Nanobody mutations against a DNA glycosylase/AP lyase

The target is a DNA glycosylase/AP lyase H2TH DNA-binding domain-containing protein: MRLRPRTLAADALLDQDVFAGVGNIIKNEVLFRIRVHPQSELGALPPRKLAELVTQAREYSFDFYNWKKAFVLKKHYQVHTRTICPRDGHLLTYRKQLGKAQRRAFFCEHCQRRYALDASLAEAS

The starting nanobody, numbered sequentially like the target, is: QVQLVQSGGGLVQAGGSLRLSCAASVRTFSDLHLGWYRQAPGKQRELVADIDADGNTKYADSGKGRFTISRDNAKNTVYLQMNRLKPEDTAVYYCHAELILRSYSNAWGQGTQVTVSS

Predicted complex (target, then binder):
Amino acid sequence: MRLRPRTLAADALLDQDVFAGVGNIIKNEVLFRIRVHPQSELGALPPRKLAELVTQAREYSFDFYNWKKAFVLKKHYQVHTRTICPRDGHLLTYRKQLGKAQRRAFFCEHCQRRYALDASLAEAS
Amino acid sequence: QVQLVQSGGGLVQAGGSLRLSCAASVRTFSDLHLGWYRQAPGKQRELVADIDADGNTKYADSGKGRFTISRDNAKNTVYLQMNRLKPEDTAVYYCHAELILRSYSNAWGQGTQVTVSS
Repeated sequence: MRLRPRTLAADALLDQDVFAGVGNIIKNEVLFRIRVHPQSELGALPPRKLAELVTQAREYSFDFYNWKKAFVLKKHYQVHTRTICPRDGHLLTYRKQLGKAQRRAFFCEHCQRRYALDASLAEAS
Repeated sequence: QVQLVQSGGGLVQAGGSLRLSCAASVRTFSDLHLGWYRQAPGKQRELVADIDADGNTKYADSGKGRFTISRDNAKNTVYLQMNRLKPEDTAVYYCHAELILRSYSNAWGQGTQVTVSS
């Protein structure tokens, strides 16, 4: 799968040719860390957010591995299978199927900004 | 590791103003996502305001229109200006910093008491 300007951040993170070993838990948690809505488009991400996405795909993967080894993985989830945003206390949005991968998504509409090439979609977040 | 030192709290009458300061001991201050939280007795810690590395701000409804978050990257300091204070603003206020760009870490300040008397 090749990355395009309209490729969703969620789909890019799940692309094994781009981020080997990044599964759906890591995808949800990375997007929360960097404050990016899963339906953000790569071509609309500021350079800082793109750099954060790449960095945190690696950083969270190391954390995930170490927490799994230590049997403490689930208590470190900030959004995956959670209902309340730990940053602002708002209800998290759950989508049963999101993006081309159609995987479960858990995210905060208030702290995760939607970056879109179409300005009307960016304003909805 | 980021260390945060707070100042500027105290006792103030309702309707008054305070400015909270939080100084960070880090060379990457301009990359930080910074925020102010508060915790009243018997309540959970709640977000008051935050400011990202690009200067974009967000405010909780409880302080919107009365509180202003700002950052001074030259002084490695984040501020919370609180105007028209009400007794329900009484809480311990905490600054928070997140580093996301190069690695992941976060830190909390030590907390400062704000007391608003009627």

All structures and binding effects here are computed predictions, not measurements.

Q: In CDR1, the binder's His33 packs against and hydrogen-bonds to target Arg35. Does histidine 33 to arginine enhance binding?

A: No, predicted binding falls sharply from the reference, here the starting design. The new arginine puts positive charge beside target Arg35, and binder Asp31 and Asp50 lose their salt bridges. Repulsion is the likely cause.

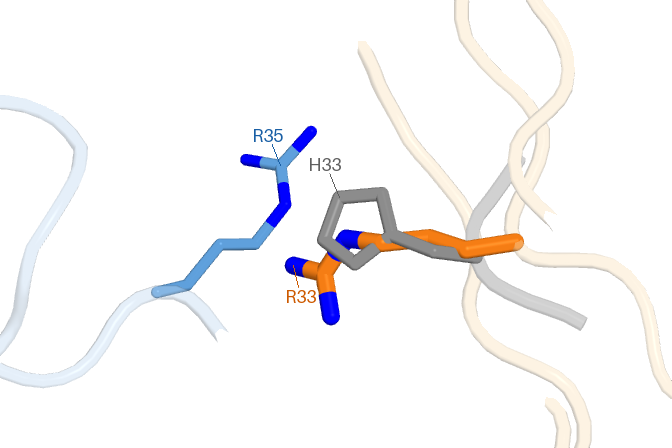
Histidine 33 to arginine beside target Arg35, with the old side chain gray, the new orange and the target blue. Throughout, dashed lines are the polar contacts of just the one model drawn; the description keeps to bonds found in a majority of the models.

Q: In CDR3, Leu101 rests against target Ala51 and Glu52, its backbone bonding to Thr55. Is leucine 101 to aspartate a good idea for binding?

A: A bad idea; expected affinity plunges. No reliable pose emerges. Aspartate probably sacrifices nonpolar packing while bringing negative charge toward target Glu52.

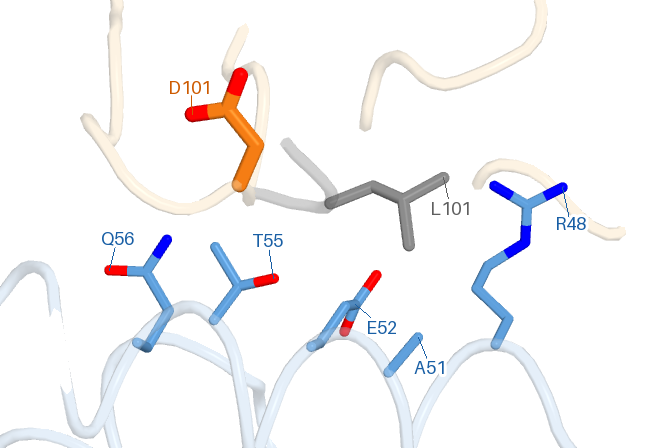
Leucine 101 to aspartate on the reference pose, near target Ala51, Glu52 and Thr55.

Q: CDR3's Glu98 forms salt bridges with target Arg35 and Arg87, and Ser103's backbone bonds to target Gln56. Would glutamate 98 to asparagine, serine 103 to proline and histidine 33 to aspartate compromise the hold?

A: Yes, probably severely. The binder cannot be placed confidently. Asparagine lacks the charge and proline restricts the backbone, but their effects are not separated.

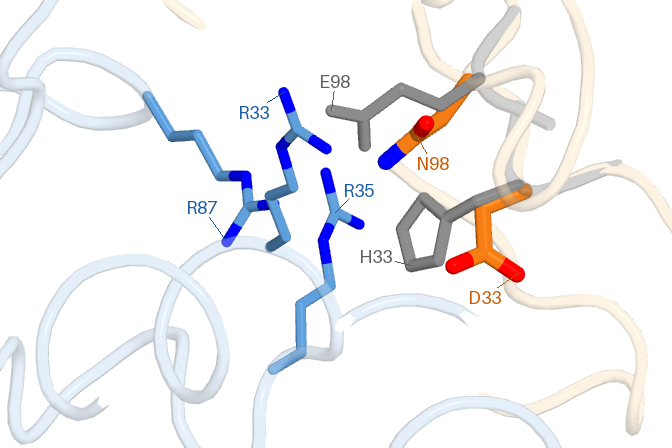
Glutamate 98 to asparagine and histidine 33 to aspartate on the reference pose, near target Arg35 and Arg87.

Q: CDR2's Asp54 pairs with target Arg48. How does aspartate 54 to tyrosine, again with glutamate 98 to asparagine and serine 103 to proline, compare with the reference?

A: It probably underperforms badly, with no dependable pose. The mutations shared with the previous mutant are natural suspects, though losing Asp54's charge may contribute.

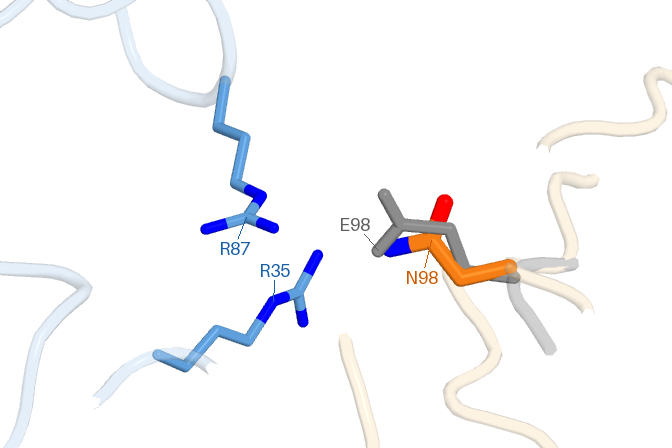
Glutamate 98 to asparagine on the reference pose, near target Arg35 and Arg87.

Q: In CDR2, Asp50 pairs with target Arg35, Ala53 grazes target Arg48, and Asn56 has no lasting contact. Do aspartate 50 to asparagine, alanine 53 to proline and asparagine 56 to tryptophan enhance binding?

A: Yes, predicted binding improves, and this mutant becomes the reference. Pro53 packs against target Arg48, and Trp56 against target Cys111 and Arg113. Binder Lys58 gains packing with target His110, and binder Arg102 a backbone bond to Gln56. The added packing plausibly outweighs the loss of Asp50's salt bridge, His33's bond to Arg35 and Glu98's bridge to Arg87, though no mutation can be credited alone.

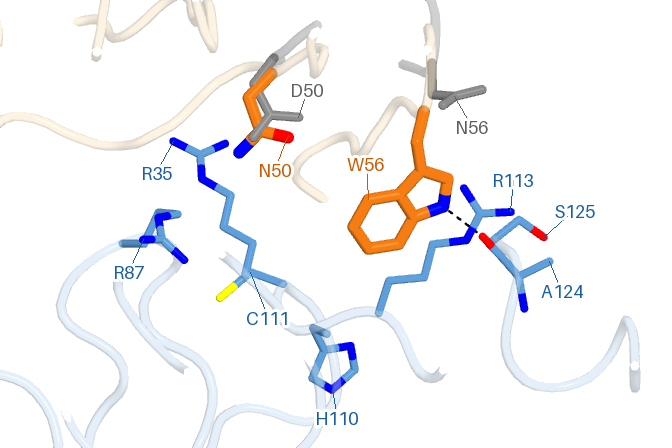
Asparagine 56 to tryptophan and aspartate 50 to asparagine, with target Arg35, Cys111 and Arg113.

Q: Binder Asp31 and Glu98 pair with target Arg48 and Arg35 respectively, while Tyr104 lies against target Arg33. Are aspartate 31 to threonine, glutamate 98 to aspartate and tyrosine 104 to aspartate a good idea?

A: A bad idea; modelled affinity drops steeply and the pose is uncertain. Removing one acid, shortening another and losing an aromatic ring could each matter.

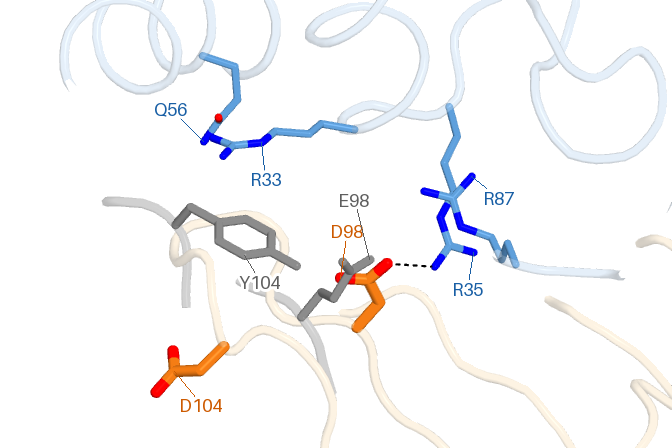
Glutamate 98 to aspartate and tyrosine 104 to aspartate, with target Arg33 and Arg35.

Q: Binder Ser103 now only brushes target Glu59. Would serine 103 to threonine compromise the hold?

A: Unlikely; the hold probably stays the same. Thr103's backbone bonds to target Gln56, while binder Lys58 loses its packing with His110. The extra methyl group seems tolerated, and the reference stays.

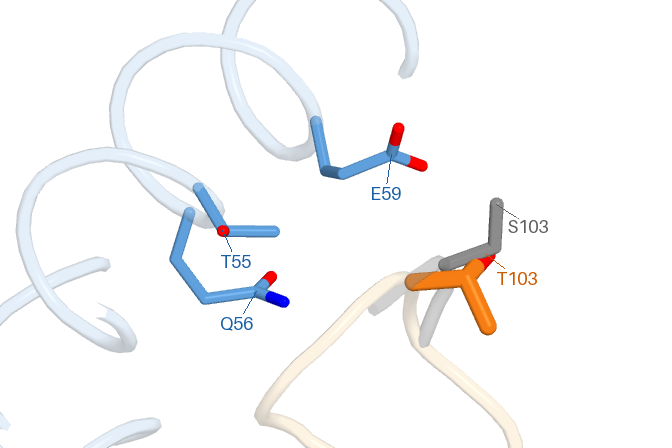
Serine 103 to threonine near target Gln56 and Glu59.

Q: Binder His33 now packs against target Arg35 and hydrogen-bonds to Glu52, while Arg102's backbone bonds to target Gln56. How do histidine 33 to phenylalanine, arginine 102 to glutamine and serine 103 to asparagine compare with the reference?

A: They probably underperform it greatly, leaving no trustworthy pose. Phenylalanine cannot keep histidine's hydrogen bond, which is one possible cause.

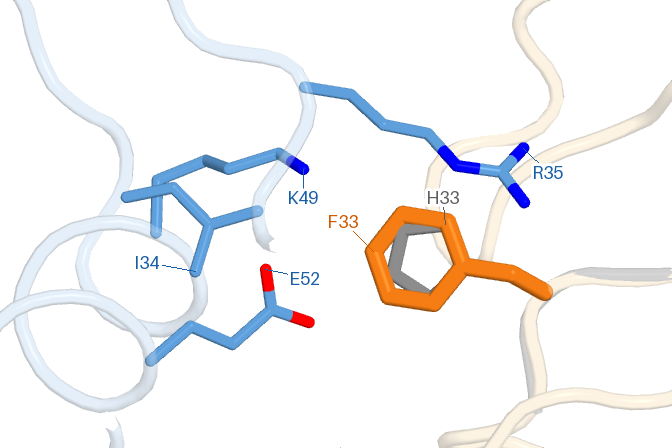
Histidine 33 to phenylalanine on the reference pose, near target Arg35 and Glu52.

Q: Binder Asp31, His33 and Trp56 contact target Arg48, Arg35 and Arg113 respectively. Do aspartate 31 to glutamate, histidine 33 to aspartate and tryptophan 56 to glutamate enhance binding?

A: No, they reduce predicted binding. The pose shifts, with Asp33 bridging to target Arg35, Glu56 to Arg113 and Glu98 again to Arg87, but Glu31 finds no stable partner. New charge pairs apparently fail to repay the lost packing and the lost bridge to target Arg48.

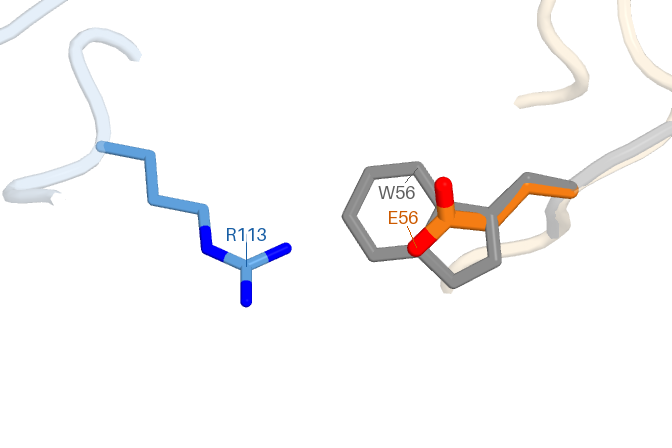
Tryptophan 56 to glutamate beside target Arg113, with the old binder laid onto the new pose.

Q: Target Arg48 bonds to binder Ser30's backbone and pairs with Asp54, while binder Asp52 skims target Lys49 and Tyr115. Are serine 30 to aspartate, aspartate 52 to glycine and aspartate 54 to alanine a good idea?

A: A bad idea; expected affinity falls a long way, without a convincing pose. Stripping acids from CDR2 may weaken its attraction to this basic patch, and glycine may loosen the loop.

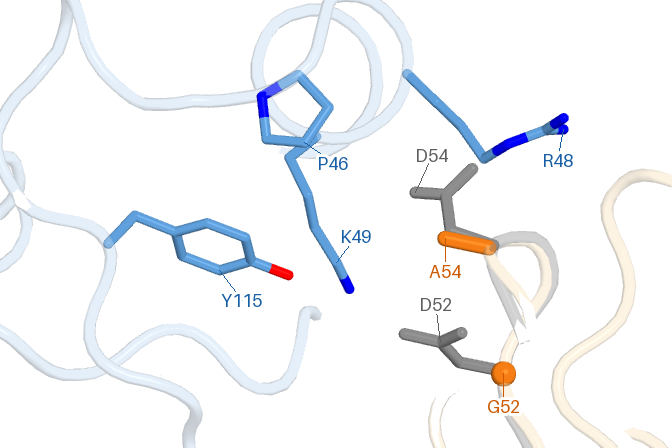
Aspartate 52 to glycine and aspartate 54 to alanine on the reference pose, near target Arg48 and Lys49.

Q: Binder Asp31 pairs with target Arg48, while Leu101 and Arg102 lie along the target helix bearing Ala51 and Gln56. Would aspartate 31 to leucine, leucine 101 to phenylalanine and arginine 102 to glutamate compromise the hold?

A: Yes, probably severely. Leu31 loses the salt bridge, Phe101 packs against target Ala51 but not Glu52, and Glu102 only grazes target Thr55 and Glu59. Poorer charge matching and fit may both contribute.

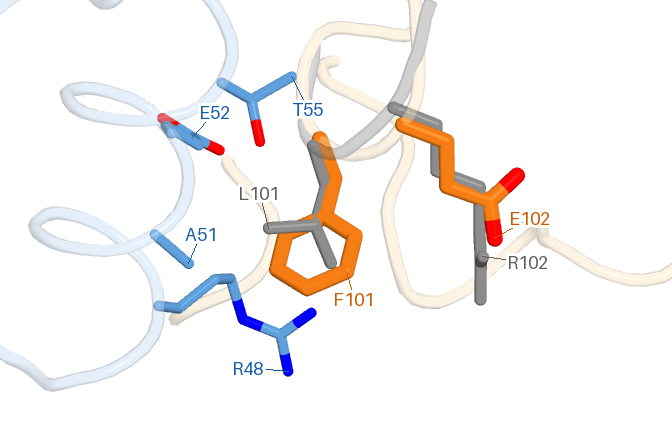
Leucine 101 to phenylalanine and arginine 102 to glutamate, near target Ala51, Glu52 and Thr55.

Q: Binder Ile100 nestles against target Ile34, Glu52 and Gln56, next to Leu101, while Asn50 hardly reaches target Arg35 and Arg87. How do asparagine 50 to glutamine, isoleucine 100 to serine and leucine 101 to isoleucine compare with the reference?

A: They probably fall far short. The pose shifts, Ser100 loses regular contact, Ile101 moves onto target Arg33, Glu52 and Gln56, and Gln50 stays marginal. Serine is plausibly too small and polar to anchor the loop, though it is not tested alone.

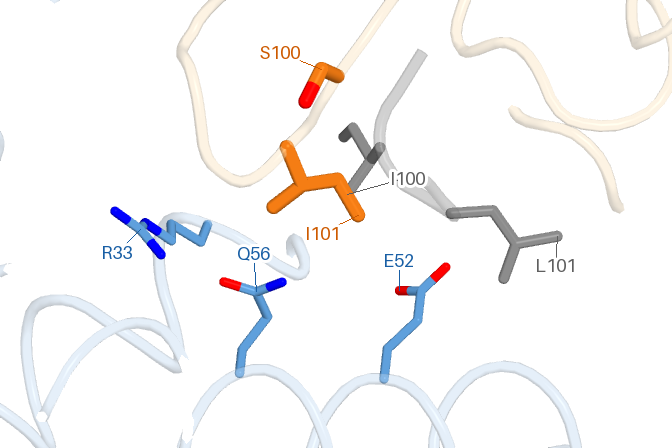
Leucine 101 to isoleucine and isoleucine 100 to serine near target Glu52 and Gln56, with the old binder laid onto the new pose.

Q: Binder Ser30 and Asp54 engage target Arg48, and Ser103 brushes target Glu59. Do serine 30 to arginine, aspartate 54 to leucine and serine 103 to asparagine enhance binding?

A: No, predicted binding declines. Leu54 packs against target Pro46 and Arg48, and Asn103 against Glu59, while Arg30 scarcely contacts Arg48. Trading negative charge for positive near that target arginine is a plausible cost.

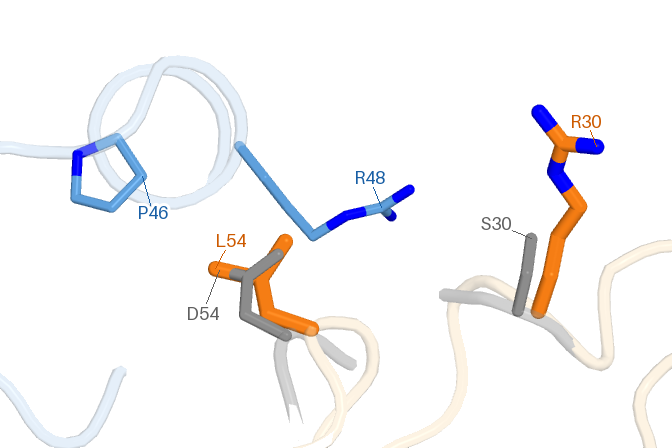
Aspartate 54 to leucine and serine 30 to arginine, near target Pro46 and Arg48.

Q: Binder Ser30 bonds to target Arg48 through its backbone. Is serine 30 to aspartate alone a good or bad idea?

A: Neither, really; predicted binding holds steady, and the reference stays. Asp30 only skims target Arg48. The earlier drop with this mutation therefore probably came from the accompanying CDR2 changes.

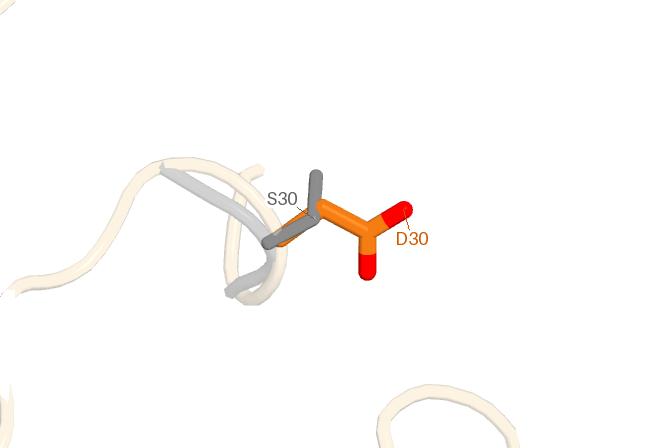
Serine 30 to aspartate, with no target residue close enough to draw.

Q: Binder Tyr104 lies against target Arg33. Would tyrosine 104 to tryptophan compromise the hold?

A: Unlikely; the hold probably stays the same. Tryptophan keeps that packing, suggesting either aromatic ring suits the arginine. The reference keeps tyrosine.

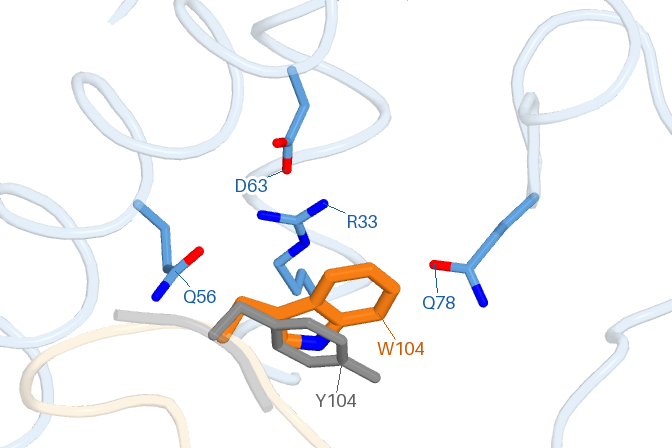
Tyrosine 104 to tryptophan near target Arg33 and Gln56.

Q: Binder Arg102 bonds to target Gln56 through its backbone. How does arginine 102 to threonine compare with the reference?

A: It probably outperforms the reference, and replaces it. Thr102 lightly touches target Thr55 and Arg58, binder Ser103 takes over the bond to Gln56, and Trp56 loses contact with target Cys111. These contacts do not explain the gain, though removing positive charge near target Arg58 might help.

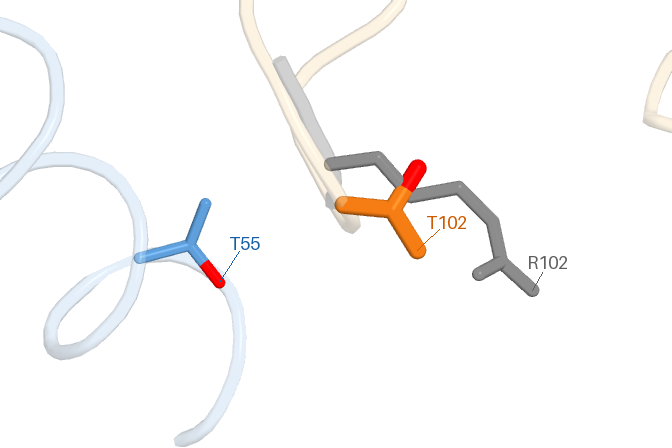
Arginine 102 to threonine beside target Thr55.

Q: Binder Ser103's backbone now bonds to target Gln56. Does serine 103 to glycine enhance binding?

A: No, predicted binding is essentially unaltered, so serine stays. Glycine keeps the bond, which needs no side chain, and binder Trp56 regains target Cys111.

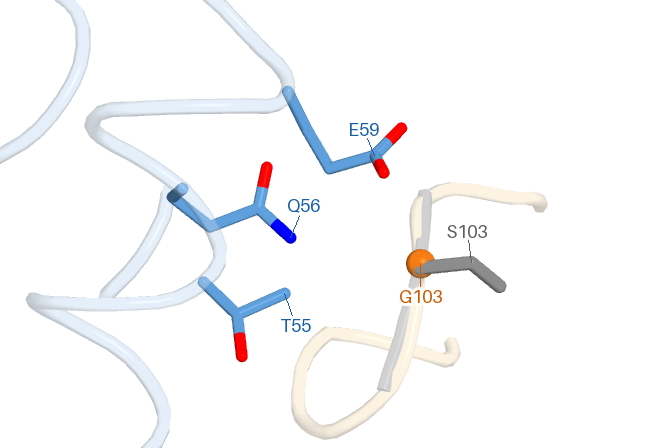
Serine 103 to glycine near target Gln56.

The best design carries aspartate 50 to asparagine, alanine 53 to proline, asparagine 56 to tryptophan and arginine 102 to threonine. It has a confidently modelled interface and is predicted to bind far better than the start: QVQLVQSGGGLVQAGGSLRLSCAASVRTFSDLHLGWYRQAPGKQRELVANIDPDGWTKYADSGKGRFTISRDNAKNTVYLQMNRLKPEDTAVYYCHAELILTSYSNAWGQGTQVTVSS

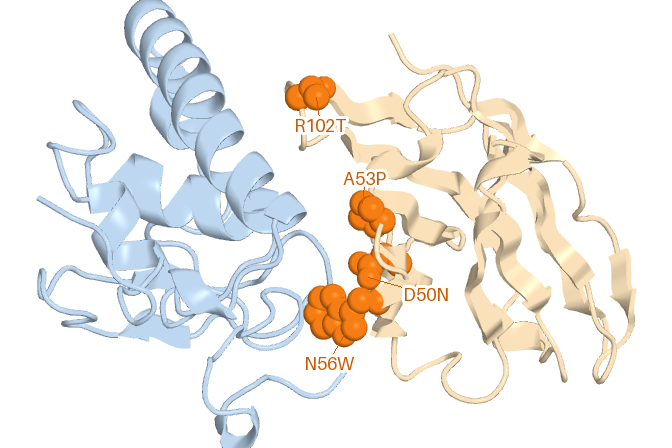
The final complex, with the target pale blue, the binder pale orange and mutated side chains as orange spheres.

The predictions favor binder acids at 31 and 54 facing target Arg48, and Glu98 with His33 at target Arg35. They favor nonpolar Ile100 and Leu101 against the target helix bearing Glu52, with backbone bonds to Thr55 and Gln56, followed by threonine at 102, a small residue at 103 and an aromatic ring at 104 against target Arg33. In CDR2, Asn50, Pro53 and Trp56 are favored as a set, adding packing at target Arg48 and Arg113. Many of these preferences rest on combined mutations. The clearest things to avoid are arginine at binder position 33 and aspartate at 101, and extra salt bridges are not predicted to be a dependable substitute for packing.